User: Which surface of the bacterial RNA-binding protein KhpA does this 75-residue minibinder cover?

Target: MKEFILFIVKHLVDNPDAVVVNEVDGERTVVYELRVGQGDMGKVIGKRGQTAKSIRTLLAAASAKTGKRAVLEILE

Starting binder: VMEAFKAVVAFIKANPKDFIPAIKAVLELFRLLLKKLEAKNKAQGGKDPSVKQQIKELKELIQELEDTLDDAEHN

Modelled complex:
């Protein structure tokens, strides 16, 4: 899942080398903490948050097989 | 990477009517990624076969989702 998020985000942002994803594995939830370079936040969030919503939807669908809820946190 | 995308498409296709908004969201993201990959390929002069393969596979997945969405909305 981490590599999946990295692939998507690195292709969306202007500074792919600044992209970091940390995985925080919980009992019922896995939290992916995403950090991007300065100025790239808008590219991940998208207009009206549509890009971030799309990423979260895709992540939720991909995580359904594991039985854990995957949560994407976009950090500054 | 493409195997994870294929798994997502297969999961959505199992319950397409329940996921119509999700299909639209994923299509929007896949179309954006395709544009970015095509720009990368053009900038590299078509010299990276892995980028070309990613473009080809992503186009196939987009088509599958478009067909699934069409079926779900019309059935």
């Amino acid at each position: 899942m981490k590599e999946f998020i990295l692939f998507i985000v690195k292709h969306l942002v202007d500074n792919p080398d600044a992209v970091v994803v940390n995985e925080v594995d919980g009992e019922r939830t896995v939290v992916y903490e995403l950090r991007v370079g300065q100025g790239d936040m808008g590219k991940v969030i998208g207009k009206r948050g549509q890009t971030a919503k799309s990423i979260r939807t895709l992540l939720a669908a991909a995580s359904a097989k594991t039985g854990k809820r995957a949560v994407l946190e976009i950090l500054e | 990477v493409m195997e994870a995308f294929k798994a997502v498409v297969a999961f959505i296709k199992a319950n397409p009517k329940d996921f119509i908004p999700a299909i639209k969201a994923v299509l929007e993201l896949f179309r954006l990624l395709l544009k970015k990959l095509e720009a990368k390929n053009k900038a590299q002069g078509g010299k990276d076969p892995s980028v070309k393969q990613q473009i080809k596979e992503l186009k196939e997945l987009i088509q599958e989702l478009e067909d699934t969405l069409d079926d779900a909305e019309h059935n």

Advisor: It covers a largely hydrophobic, helical face, with target F4, F7, I8, H11 and L12 on one side and the stretch around S54, L58 and A61 on the other. The binder's first two helices supply most contacts. All structures and binding outcomes here are computed, not measured. Each candidate is compared with the parent, the best design so far.

User: What does L33V do in helix 2?

Advisor: It outperforms the start in silico and becomes the parent. Valine keeps leucine's contacts with target I8 and L12 and adds H11. Binder L29 and F30 now reach target F4, while some N-terminal contacts disappear, so the shorter side chain may let helix 2 settle differently.

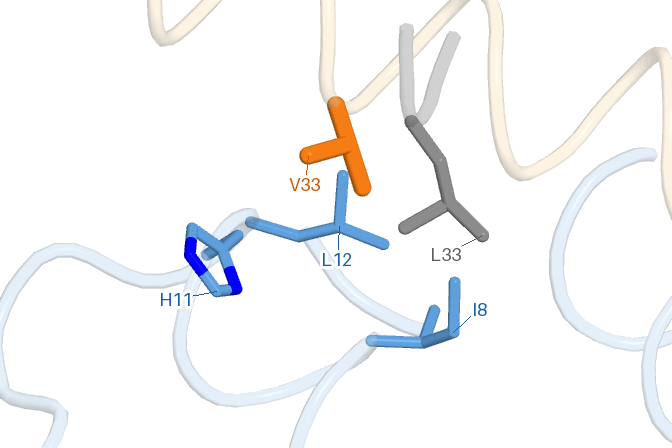
L33V beside target I8, H11 and L12, with the old side chain gray, the new one orange and target residues blue. In every panel, a dashed line is a polar contact in that particular model; some don't hold up in repeat predictions, and the text doesn't count them.

User: And A4F+K36V?

Advisor: The predicted effect is strongly negative. In the parent, binder A4 in helix 1 rests on target F7, and K36 in helix 2 grazes target H11, L12 and K43. The candidate has no reliable placement, so neither mutation can be singled out.

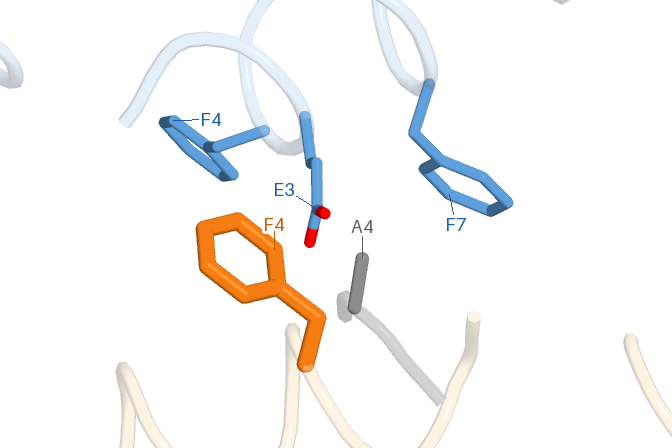
A4F with target E3, F4 and F7.

User: How about A4S+F5M in helix 1?

Advisor: It ties in silico, and the parent stays. Serine trades alanine's contact with target F7 for E3. Methionine covers target F4, F7 and I8 as phenylalanine does, suggesting that an aromatic ring is unnecessary here.

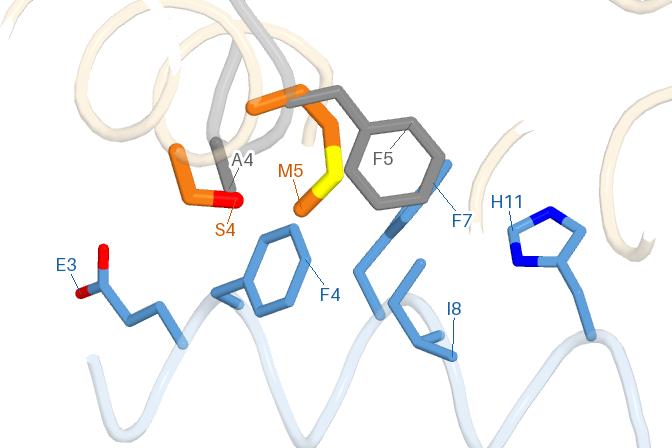
A4S+F5M with target E3, F4, F7, I8 and H11.

User: What about Q54N in helix 3?

Advisor: The predicted effect is neutral, and it is not kept. Glutamine only brushes target H11, so little is lost when the shorter asparagine makes no lasting contact.

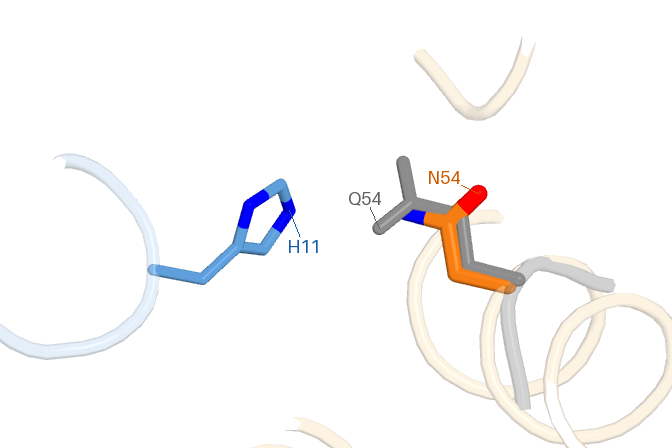
Q54N near target H11.

User: What happens with F5P?

Advisor: It is expected to help greatly, and joins L33V in the parent. Proline keeps only target F7 among phenylalanine's partners, but binder M2 and V33 also gain that ring, and binder Q54 hydrogen-bonds to target H11. Proline is often tolerated near a helix's beginning, and its compactness may let its neighbors approach.

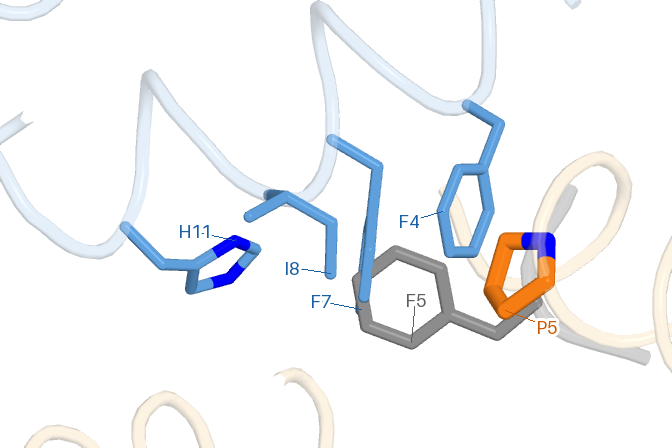
F5P with target F4, F7, I8 and H11.

User: And L32M+L37Y in helix 2?

Advisor: This pair underperforms in silico. Methionine retains leucine's contact with target T51. Tyrosine still lies against target H11 and adds a hydrogen bond to it, while binder Q54 loses its own. These contacts do not clearly explain the decline.

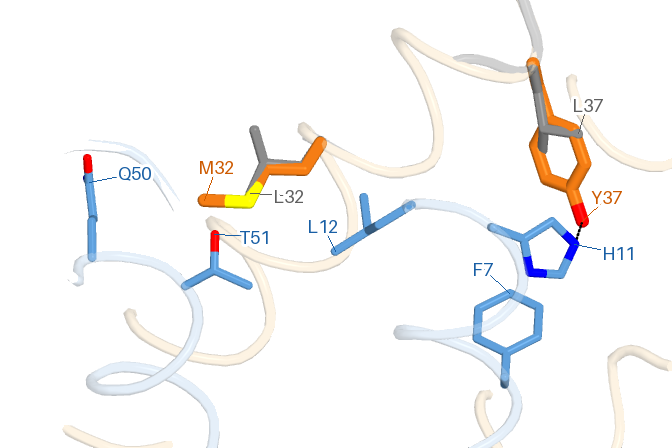
L32M+L37Y with target F7, H11, L12, Q50 and T51.

User: How does P5Y fare?

Advisor: It is expected to hurt badly. Where proline touches just target F7, tyrosine spreads over F4, F7, I8 and H11, hydrogen-bonding to H11 and the backbone of F7 and I8. However, binder M2 and V33 lose target F7, and binder V8 loses target L58. The large ring seems to gain contacts at its neighbors' expense.

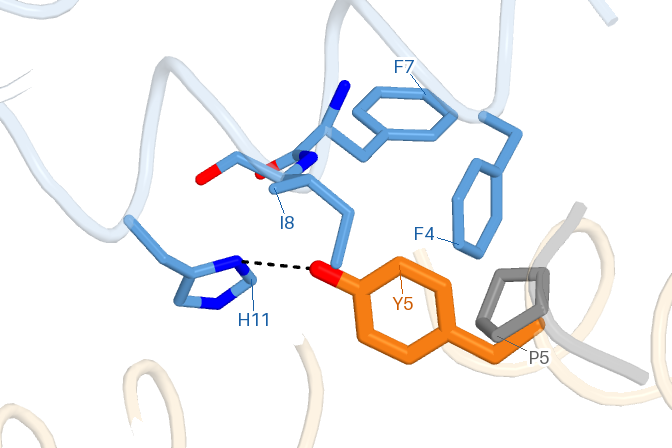
P5Y beside target F4, F7, I8 and H11.

User: What of M2R+L29G?

Advisor: It underperforms severely in silico, with no dependable bound arrangement. In the parent, binder M2 in helix 1 touches target F7, and L29 in helix 2 nestles among target F4, I8, S54 and I55. Glycine removes that central side chain and may loosen the helix, while arginine adds charge by a hydrophobic patch. Either could contribute.

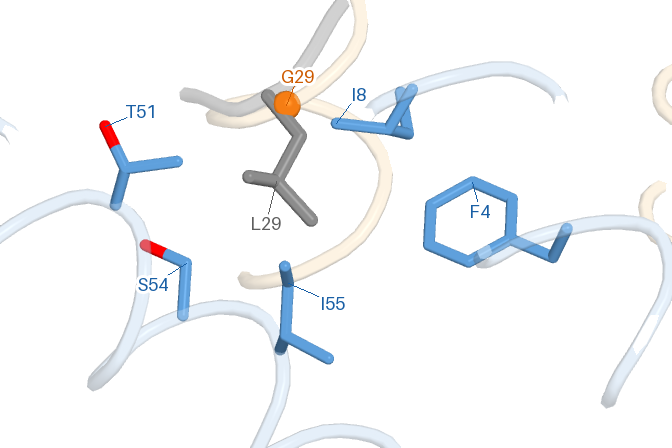
L29G with target F4, I8, T51, S54 and I55.

User: And A25G+L32F, both in helix 2?

Advisor: The predicted effect is negative. Alanine sits against target S54 and T57, whereas glycine only skims S54. Binder position 32 switches from target T51 to L12. Lost packing or helix stability may outweigh the contacts gained elsewhere, though the mutations are not separated.

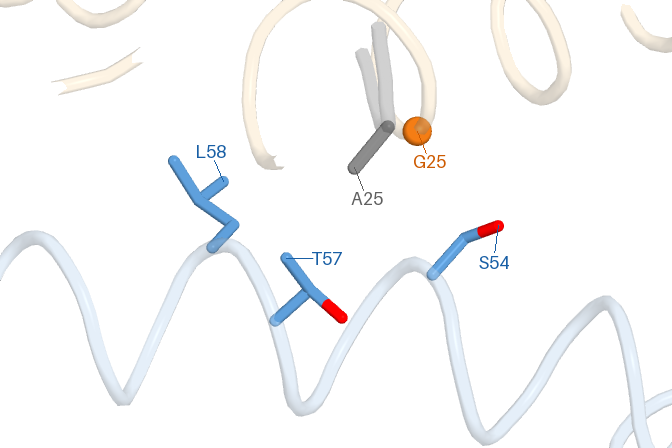
A25G with target S54, T57 and L58.

User: What does Q54L do?

Advisor: It performs about like the parent in silico and is not adopted. Leucine gives up the hydrogen bond to target H11 and hardly reaches it, while binder F11 gains target A62. That bond appears dispensable.

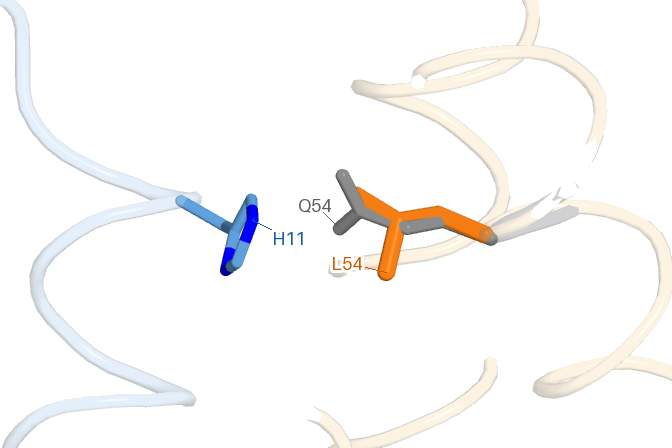
Q54L near target H11.

User: How about A4Y+V26F?

Advisor: Together they are expected to hurt considerably. Tyrosine keeps alanine's contact with target E3 but loses F4. In helix 2, phenylalanine meets target F4 and L58 as valine does, yet binder V8 loses target L58 and binder L29 loses target F4. Crowding by either ring is plausible.

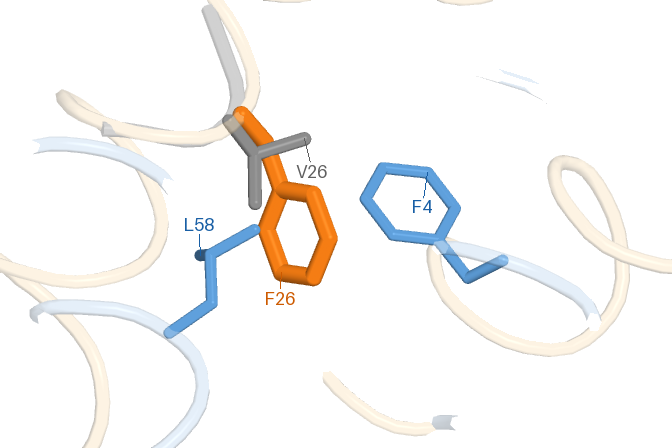
V26F with target F4 and L58.

User: And V33K?

Advisor: Its predicted effect is sharply negative, and no trustworthy complex emerges. Valine fits against target F7, I8 and H11, a mostly nonpolar site where burying lysine's charge is probably costly.

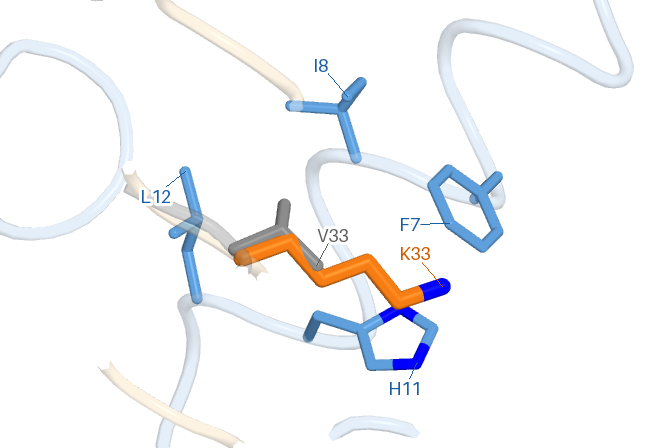
V33K laid onto the parent's pose, with target F7, I8, H11 and L12.

User: What comes of V8L+Q54Y?

Advisor: The candidate underperforms in silico. Leucine in helix 1 keeps valine's partners, target F4 and L58, but binder F11 loses target K65 and binder L29 loses target F4. Tyrosine drops the bond to target H11. Since Q54L tolerates that loss, bulk at binder position 8 is a suspect, though unproven.

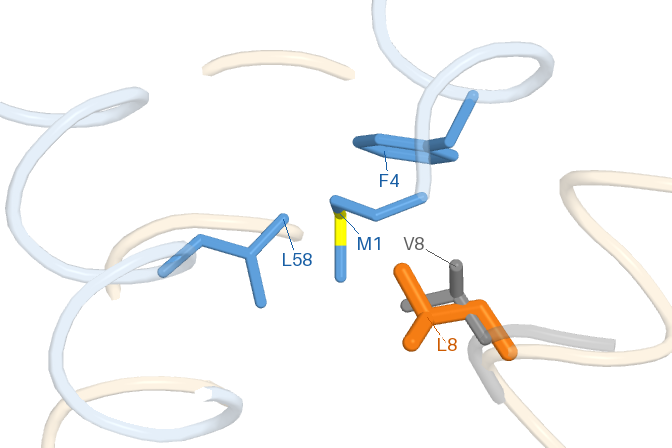
V8L with target M1, F4 and L58.

User: How does I12L+E28H compare?

Advisor: It outperforms the parent by a wide margin in silico, and both mutations carry forward. Binder position 12 in helix 1, previously without stable contact, now grazes target L58. In helix 2, histidine stays against target Q50 but loses glutamate's hydrogen bonds to Q50 and S54. Binder F11 gains target A61 and A62, and binder A22 gains target L58. Better hydrophobic packing may be responsible, but neither mutation can take the credit alone.

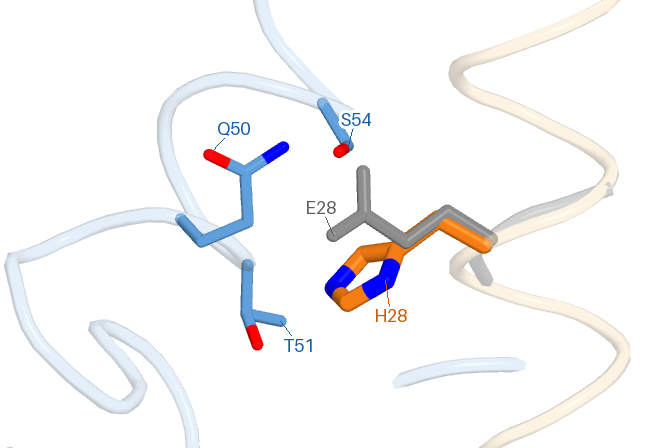
E28H with target Q50, T51 and S54.

User: What about V33A?

Advisor: It is expected to hurt. Alanine keeps target H11 but loses F7 and I8, and binder A22 leaves target L58, although binder K36 gains target H11. With leucine also trailing valine, this site seems to favor an intermediate size.

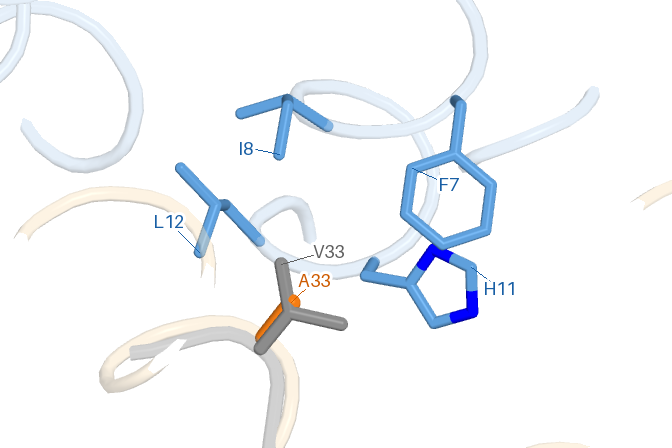
V33A with target F7, I8, H11 and L12.

User: And F30R in helix 2?

Advisor: The predicted effect is large and negative. Phenylalanine lies against target F4 and I8, whereas arginine scarcely reaches F4. Binder V1 and A4 also lose target F7 and F4, respectively. A flexible, charged side chain probably cannot replace the ring on this nonpolar patch.

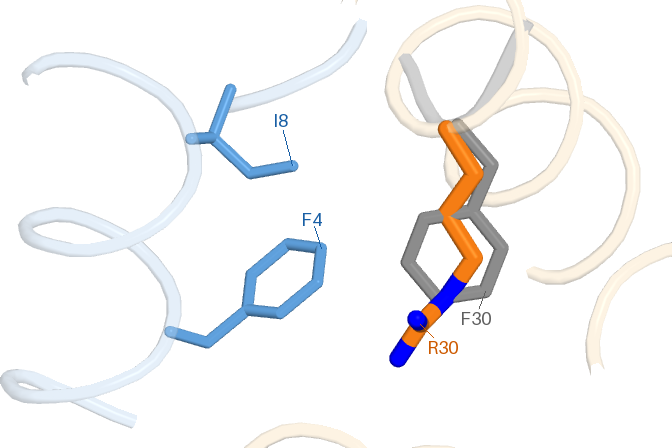
F30R with target F4 and I8.

User: Which design ranks highest overall?

Advisor: The one carrying F5P+I12L+E28H+L33V, which far outperforms the start in silico and has a confidently predicted interface.

Its sequence: VMEAPKAVVAFLKANPKDFIPAIKAVLHLFRLVLKKLEAKNKAQGGKDPSVKQQIKELKELIQELEDTLDDAEHN

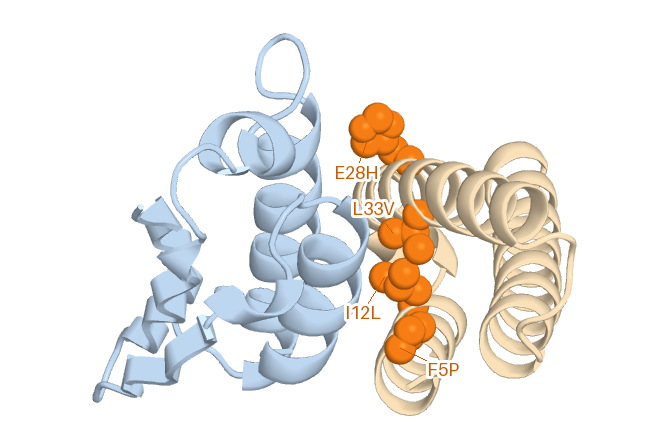
The whole complex, with the target pale blue, the binder pale orange and the F5P+I12L+E28H+L33V side chains as orange spheres.

User: What does this target want from a binder?

Advisor: The predictions favor a closely fitted hydrophobic core. Binder V8 and V26 bridge target F4 and L58, binder L29 and F30 cover target F4 and I8, and a medium-sized nonpolar residue at binder position 33, valine among those tried, meets target F7, I8 and H11.

Around that core, they favor compact binder P5 against target F7, binder A25 against target S54 and T57, and binder F11 over target A61, A62 and K65. Binder L12 and H28 are supported as a pair, while binder position 54 tolerates some change.

They disfavor positive charge at binder positions 30 and 33, alanine at 33 and tyrosine at 5. Paired mutations also caution, less conclusively, against glycine at 25 or 29 and extra bulk at 4, 8 or 26. Packing shared across both helices appears to matter more than added hydrogen bonds.